# Reading the interface between a minibinder and the thioesterase YbgC

A lysine stood out on the target, the acyl-CoA thioesterase YbgC from Alphaproteobacteria. It sat on a strand near the N-terminus, where a loop, a strand and the helix of an 86-residue minibinder all met it. Every structure and outcome described here was predicted by computation and judged at the interface, not measured.

Target sequence: MPQKINKISILKYENNIRVYYEDTDSGGVVYHANYLKFAERSRTEMLRKYKIEQEKLKNDYNIQFVVKNLFIEYYHSAKLDELLNVKSLIIKISSAKIIMEQSIYKKKKLLAKIDITLGSVNQIGKPSRIPKYILNSLNTV

Starting binder sequence: GPARQNLVVRAQGKDHDAHVVLLSATKNLRVYRAVITVEGKKYPLDIEVEQDEKNPNDFEAEAYGEENNPALEAAANALLKALIEN

This is the structural model for those sequences.
């Protein structure tokens, strides 16, 4: 008798990033830390798509999202002028955390994979609940 | 994506081979049959991936099988995420 193994709910976002001269090292490849910047830009644009602007969140609700932890694995290099695709998945949203997975591709080739937990914190850096309007925006139908 | 594909997904620090066949696709629903290897054993799965009609970035996915255990559940989660990502 078939039974449910699991059910997941995922919010998906993706965007493209062109590798510019500033992103490369002297060897002409993307410096490894800059993959984290590409991932951060994608997360910022994902939130903006849902009308969550991080400066307004800070000013109006006295919270901000910070990286609580991050694990990245690198598979292949990227070079100047290549067009990268960042795919971002929100896996789980809890009261003060957002669990995400982000993958960076050149065409169909995986360059880097990132597991990341964002924490919602107040102005003194302590955990703070994610405002309901954010939860509603991410669950908008 | 192709009607048949072989994937490697990672869960709990281990890689799992999965063979996936797309059985049908409508506008918002993809149905797959898969076989995933967990700890040397092969597990058949029936999979549905549904895209929300009102919010096209919102996906739900479910896997069904004849048995379950924690390692299989973790591997199946990774497979569902991979199918949504693609």
């Amino acid at each position: 008798m078939p039974q449910k193994i699991n059910k997941i709910s995922i919010l998906k976002y993706e965007n493209n990033i062109r590798v510019y001269y500033e992103d490369t090292d002297s060897g002409g490849v993307v410096y490894h830390a800059n993959y984290l910047k590409f991932a951060e830009r994608s997360r910022t644009e994902m939130l903006r798509k849902y009308k969550i602007e991080q400066e307004k969140l800070k000013n109006d609700y006295n919270i901000q999202f910070v990286v609580k932890n991050l694990f990245i694995e690198y598979y292949h290099s990227a070079k100047l002028d290549e067009l990268l695709n960042v795919k971002s998945l929100i896996i789980k949203i809890s009261s003060a955390k957002i669990i995400m997975e982000q993958s960076i591709y050149k065409k169909k080739k995986l360059l880097a994979k990132i597991d990341i937990t964002l924490g919602s914190v107040n102005q003194i850096g302590k955990p703070s609940r994610i405002p309901k309007y954010i939860l509603n925006s991410l669950n908008t139908v | 994506g192709p009607a048949r594909q072989n994937l490697v997904v990672r869960a709990q620090g281990k890689d799992h081979d999965a063979h996936v066949v797309l059985l049908s696709a409508t506008k918002n629903l993809r149905v797959y049959r898969a076989v995933i290897t967990v700890e040397g054993k092969k597990y058949p799965l029936d999979i549905e991936v549904e895209q929300d009609e009102k919010n096209p970035n919102d996906f739900e996915a479910e896997a069904y099988g004849e048995e379950n255990n924690p390692a299989l559940e973790a591997a199946a989660n990774a497979l569902l995420k991979a199918l949504i990502e693609n």

That lysine was target K12. The binder's fifth strand and flanking loop paired with the target backbone from Q3 to K12, while the binder's helix lay over target I5, I8 and I10 and reached the neighboring strands. Each mutant was made from the best design so far and compared with it, beginning with the starting binder.

## 1. L72Y

Binder L72, in the helix, rested against target I5. With L72Y, the binder was predicted to hold the target less tightly, and the edit was dropped. Tyrosine still met I5, and a few contacts appeared elsewhere, but binder N68 lost its hold on that residue. The larger ring may have crowded a space suited to an aliphatic side chain.

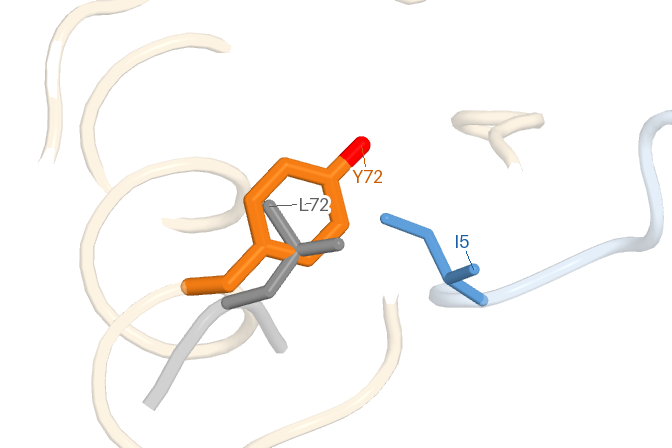
L72Y beside target I5, with the old side chain gray, the new one orange and target residues blue. Dashes in these pictures mark polar contacts in a single prediction; a bond that most other predictions lack is treated as absent in the text.

## 2. F59T

Binder F59, in the pairing strand, made a backbone hydrogen bond with target I10 and lay against K12. With F59T installed, the model gave a far inferior binder, so phenylalanine stayed. Threonine kept the backbone bond but lost the packing, and binder E85 also lost its bond to K12. A broad ring can cover the hydrocarbon stem of a lysine, and threonine was probably too short to do so.

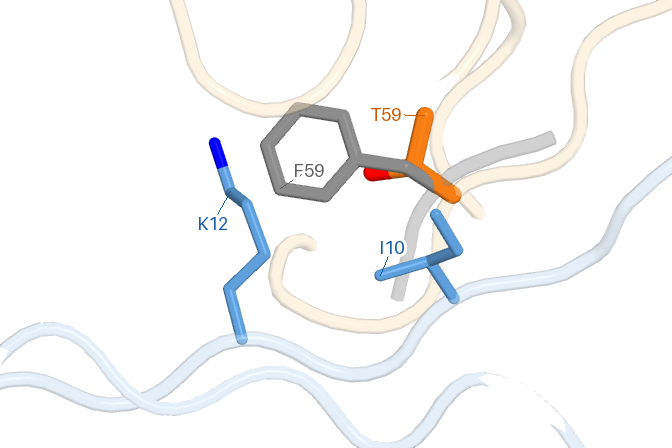
F59T with target I10 and K12.

## 3. N77D and E85I

In the helix, binder N77 hydrogen-bonded to target N6, while binder E85 bonded to target K12, S103 and Y105 and leaned on K87. The prediction was that N77D with E85I made binding neither stronger nor weaker, and neither was kept. D77 only grazed target N6 and I8. I85 retained the backbone bond to K12 and met target K87 and L89, giving up S103 and Y105. Either the lost hydrogen bonds were worth little, or new packing offset them.

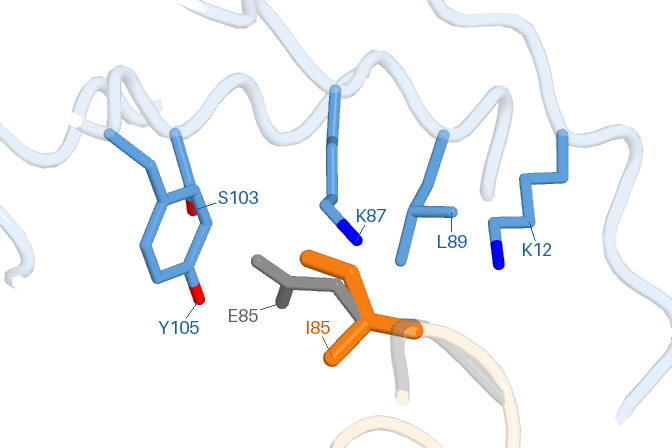
E85I with target K12, K87, L89, S103 and Y105.

## 4. N57M

Binder N57, in the loop before the pairing strand, made only a backbone hydrogen bond with target K12. The predicted effect of N57M was stronger binding, and this mutant became the best design so far.

Methionine kept that bond and settled against target K12, Y13, K49 and Y50, while binder N55 gained a hydrogen bond to Y50. Tyrosine rings and lysine stems offer a largely nonpolar surface, which the long, flexible side chain probably covered well. A salt bridge from binder R10 to target E73 disappeared, suggesting that it was dispensable.

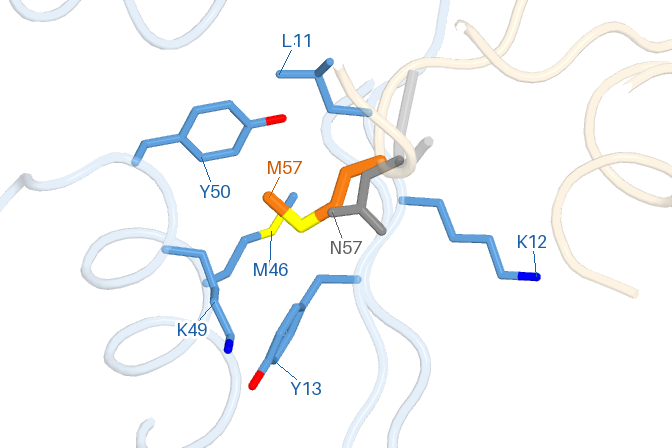
N57M with target K12, Y13, K49, Y50 and their neighbors.

## 5. E66T

Binder E66, in the loop after the pairing strand, only brushed target Q3. When the binder took on E66T, the computed result was no change in binding, and the edit was left behind. Threonine hardly reached target M1 and Q3, so the position seemed too peripheral to matter. Added contacts elsewhere, including binder M57 with target M46, brought no evident benefit.

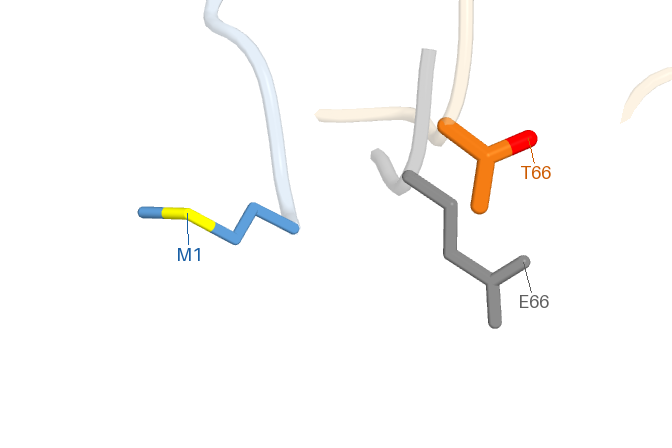
E66T near target M1.

## 6. E66D

E66D shortened the same binder glutamate, which skimmed target Q3, while preserving its charge. With this edit, the modelled binder appeared to bind just as tightly, and E66 remained. Aspartate made only glancing contact with target M1, P2 and Q3, as would fit a side chain surrounded mostly by water.

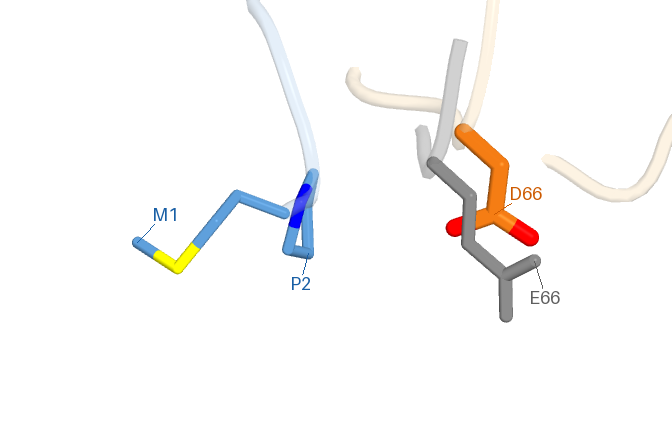
E66D near target M1 and P2.

## 7. M57V

Binder M57 nestled among target K12, Y13, K49 and Y50. With M57V installed, the design was predicted to be a far inferior binder, and methionine was retained. The mutant could not be placed reliably on the target, so there were no contacts to interpret. Valine is short and branches next to the backbone. It may have both missed the patch and strained a loop that accommodated asparagine and methionine.

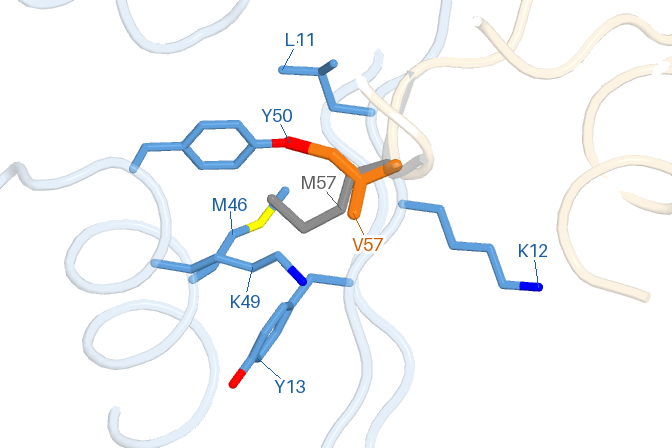
M57V with target K12, Y13, K49, Y50 and their neighbors.

## 8. N55D and N77G

Binder N55, in the loop, hydrogen-bonded to target Y50, and binder N77, in the helix, bonded to and rested on target N6. There was reason to expect that N55D with N77G made binding stronger, and both entered the best design so far.

D55 kept the bond to Y50 and now also lay against it. G77 scarcely reached the target, but binder E73 and L80 gained contacts with N6. Aspartate is a good acceptor for a tyrosine hydroxyl, and removing a side chain may have let the helix settle closer. Neither edit was tested alone, so the credit could not be divided.

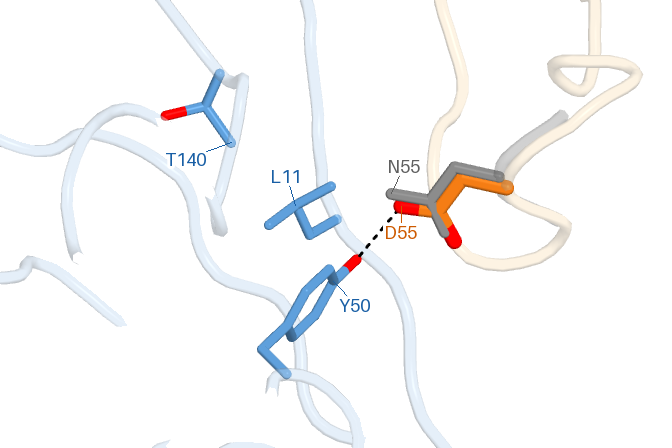
N55D with target L11, Y50 and T140.

## 9. D58L

Binder D58, in the pairing strand, sat against target L11. The computed effect of D58L was that binding got stronger, and the edit joined the best design so far. Leucine touched the same residue, so no new partner explained the gain. The likely reason was chemical: a carboxylate pays to shed water beside a hydrocarbon, whereas two leucines bury each other favorably.

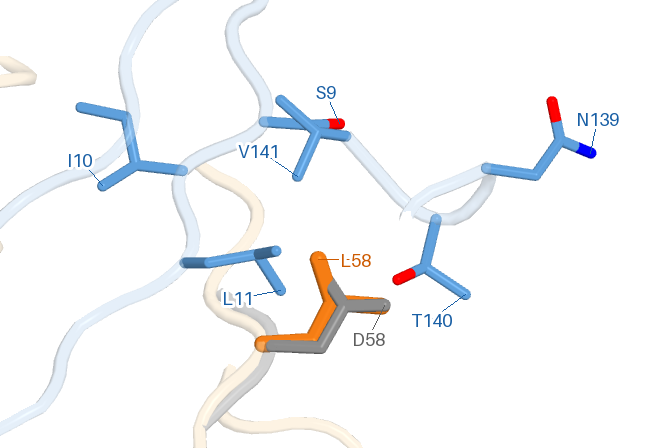
D58L with target S9 to L11 and N139 to V141.

## 10. A63V

Binder A63, in the pairing strand, made backbone hydrogen bonds with target I5 and N6. Taking on A63V produced no change in predicted binding, so alanine stayed. Valine preserved the pairing and added contact with N6, and binder E62 gained a salt bridge to target K4. Binder N68 let go of target I5, however, so gains and losses may have cancelled.

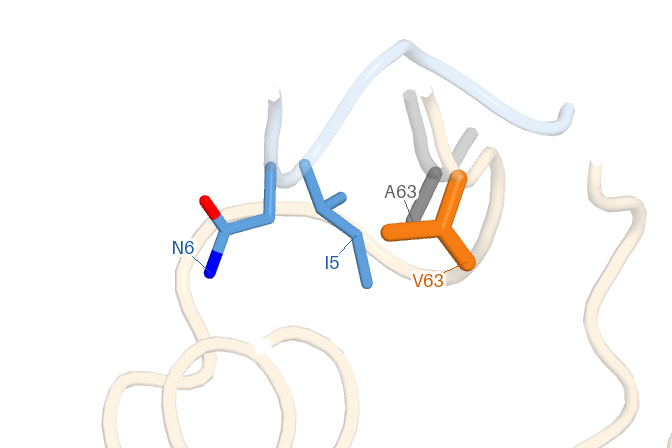
A63V with target I5 and N6.

## 11. E66K and E73Q

Binder E66 hovered near target M1, P2 and Q3, while binder E73, in the helix, lay against target N6 and bonded to it through the backbone. With E66K and E73Q, the binder appeared in the model to bind just as tightly, and neither edit was adopted. K66 gained a backbone bond to Q3, and Q73 kept the contacts with N6. Negative charge seemed unnecessary at these positions, though opposing effects could not be excluded.

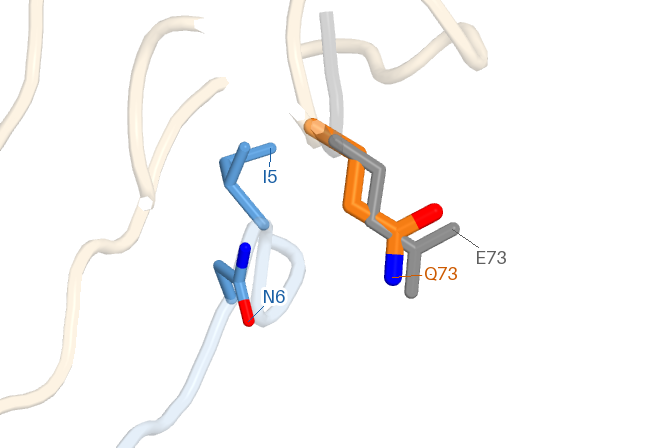
E73Q with target I5 and N6.

## 12. E67D

Binder E67, in the loop before the helix, lightly touched target Q3 and I5. With E67D installed, the design was expected to prove an equivalent binder, and it was set aside. Aspartate made the same faint contacts, so side-chain length probably had little to act on here.

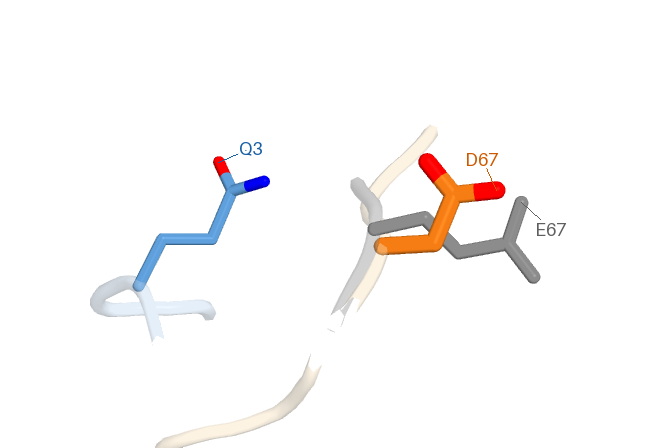
E67D near target Q3.

## 13. Y64Q and I84R

Binder Y64, in the pairing strand, covered target Q3 and K4. Binder I84, in the helix, pressed on target I8 and I10 and bonded to K12 through its backbone. There was reason to expect that Y64Q with I84R made binding much weaker, and both were discarded.

Q64 lost contact with K4. R84 kept the old contacts, reached target L89 and bonded to the backbone of I91, while binder E62 lost its salt bridge to target K7. Placing a charge among nonpolar side chains could have been costly despite the added contacts, as could removing the aromatic ring. This mutant did not separate the two explanations.

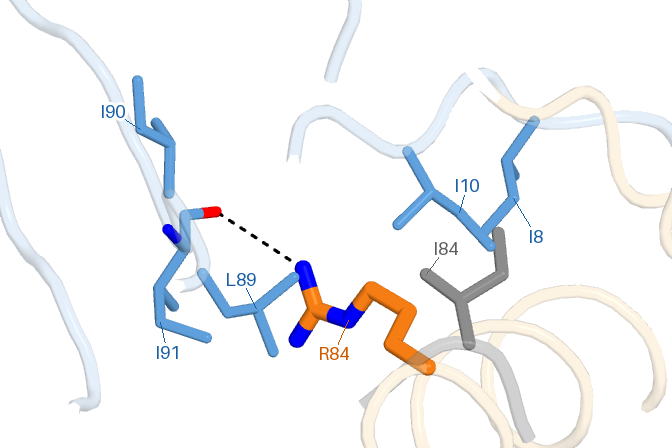
I84R with target I8, I10, L89, I90 and I91, the old binder overlaid on the new pose.

## 14. L45M

Binder L45, in the fourth strand, only just reached target I5. The predicted effect of L45M was that binding got neither stronger nor weaker, so leucine remained. The longer methionine made fuller contact with I5. That isoleucine was already covered by binder N68 and L72, perhaps leaving little to gain.

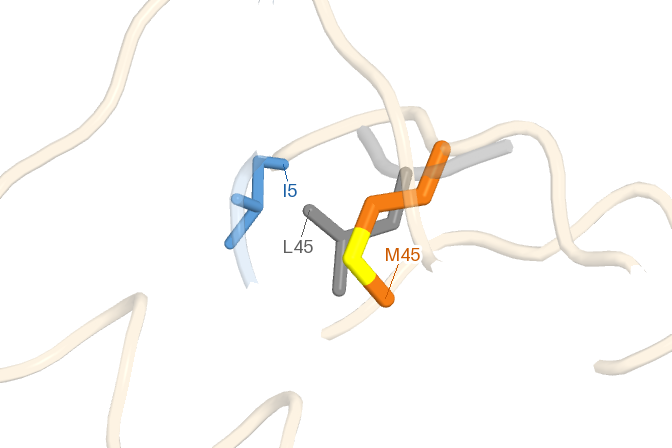
L45M beside target I5.

## 15. N86E

N86, the binder's C-terminal residue, grazed target K12 and K87. When the binder took on N86E, the modelled result was no change in binding, and the edit was not kept. E86 made a backbone bond to K12, while binder E85 lost its bond to target Y105. No salt bridge formed with either lysine, which may explain why the extra charge did not help.

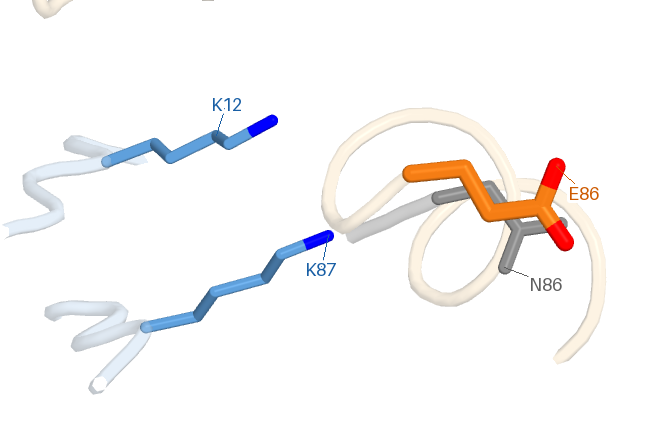
N86E with target K12 and K87.

## 16. E73D and E85A

Binder E73 lay against target N6. Farther along the helix, binder E85 bonded to target K12, S103 and Y105 and touched L89, but sat near the like charge of target E101. With E73D and E85A, the binder was predicted to bind just as tightly, and neither was carried forward.

D73 traded packing for another hydrogen bond to N6, and A85 retained only the backbone bond to K12. Relief from repulsion may have balanced the lost contacts. As with E85I, the glutamate side chain looked replaceable.

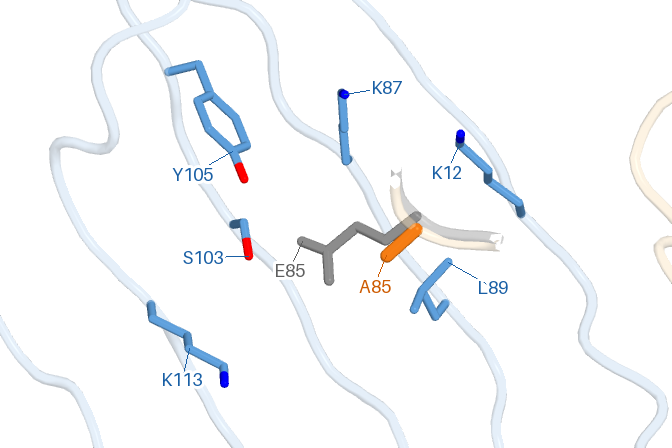
E85A with target K12, K87, L89, S103, Y105 and K113.

## 17. E66V

Binder E66 lay at the fringe of the site, near target M1, P2 and Q3. With E66V installed, the computation gave an equivalent binder, and glutamate stayed. Valine made a backbone bond to Q3, as lysine had. Acidic, basic, polar and nonpolar residues had all been tolerated here, suggesting that this side chain contributed little.

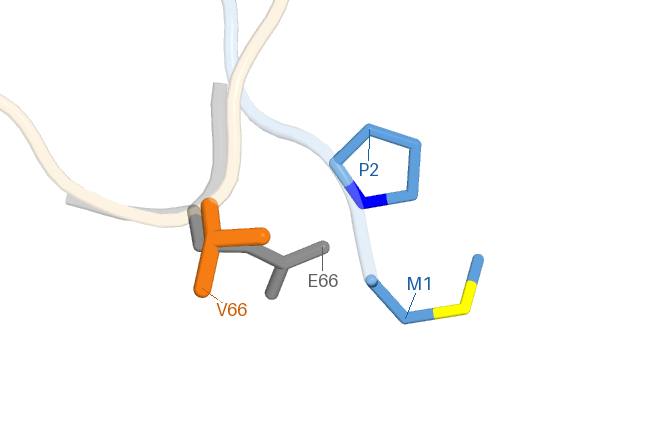
E66V near target M1 and P2.

## 18. L72I

Binder L72 leaned from the helix onto target I5. L72I was expected to make binding neither stronger nor weaker, and it was not adopted. Isoleucine only skimmed I5. Since looser contact was tolerated and tyrosine was not, avoiding bulk probably mattered more here than close packing.

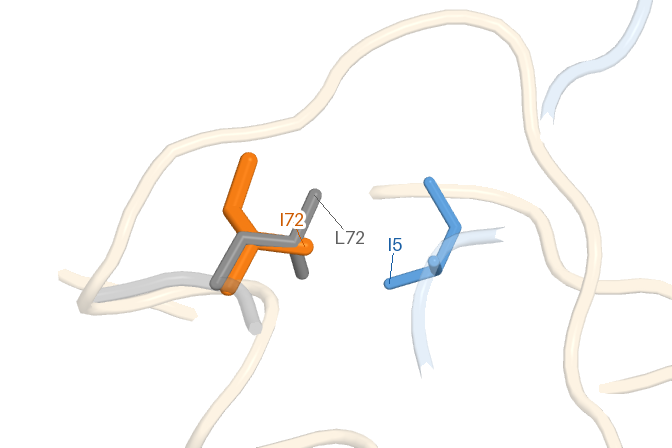
L72I beside target I5.

## 19. N68L

Binder N68, in the loop before the helix, touched target I5 and hydrogen-bonded to its backbone. The computed effect of N68L was unchanged binding, so asparagine was retained. Leucine kept the packing but had no side-chain group to make the bond. That bond may have been worth little in competition with water, or nonpolar contact may have replaced it.

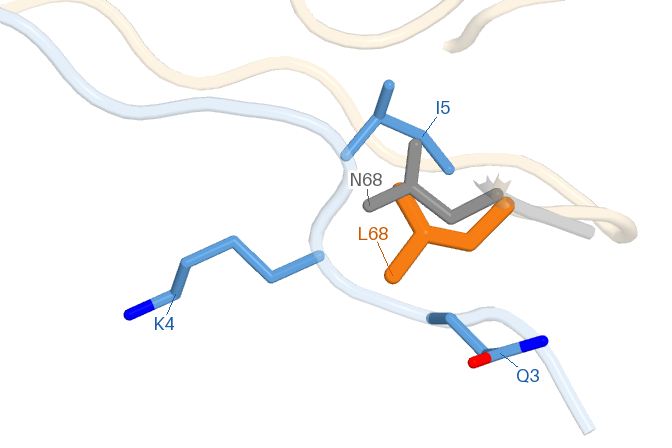
N68L with target Q3, K4 and I5.

## The best design overall

The best design came from mutant 9 and carried N55D, N57M, D58L and N77G. It was predicted to bind far better than the starting binder, and its interface was modelled with confidence.

Final binder sequence: GPARQNLVVRAQGKDHDAHVVLLSATKNLRVYRAVITVEGKKYPLDIEVEQDEKDPMLFEAEAYGEENNPALEAAAGALLKALIEN

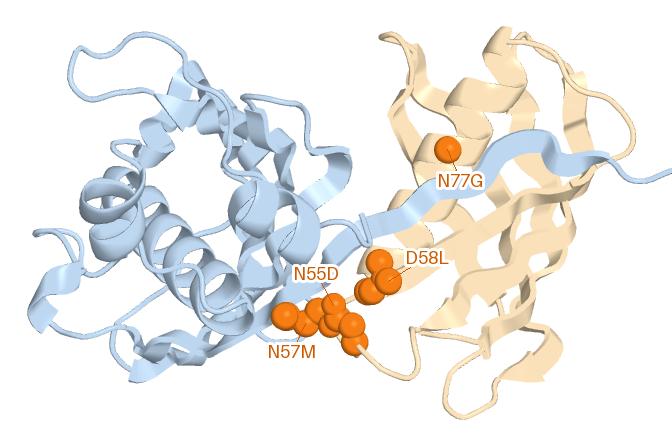
The final complex, with the target pale blue, the binder pale orange and the side chains that differ from the start as orange spheres.

## What this target wants from a binder

The predictions favored a binder strand paired with the target backbone from Q3 to K12, with nonpolar side chains gathered at the K12 end. That meant a long, flexible methionine at binder position 57 for target K12, Y13, K49 and Y50, a leucine at 58 for target L11, and an aromatic ring at 59 over K12. Aspartate at binder 55, beside target Y50, and glycine at 77, near target N6, were favored as a pair.

The predictions disfavored short, beta-branched residues at binder 57 and 59, and a bulky ring at 72. They also disfavored glutamine at 64 combined with arginine at 84, so the safer choice was to keep tyrosine over target Q3 and K4 and isoleucine over target I8 and I10.

Binder positions 45, 63, 66, 67, 68, 73, 85 and 86 tolerated the edits tried without predicted gain. Adding or removing a peripheral hydrogen bond often left predicted binding unchanged, whereas side chains fitted to the nonpolar surface around target L11 and K12 were clearly favored.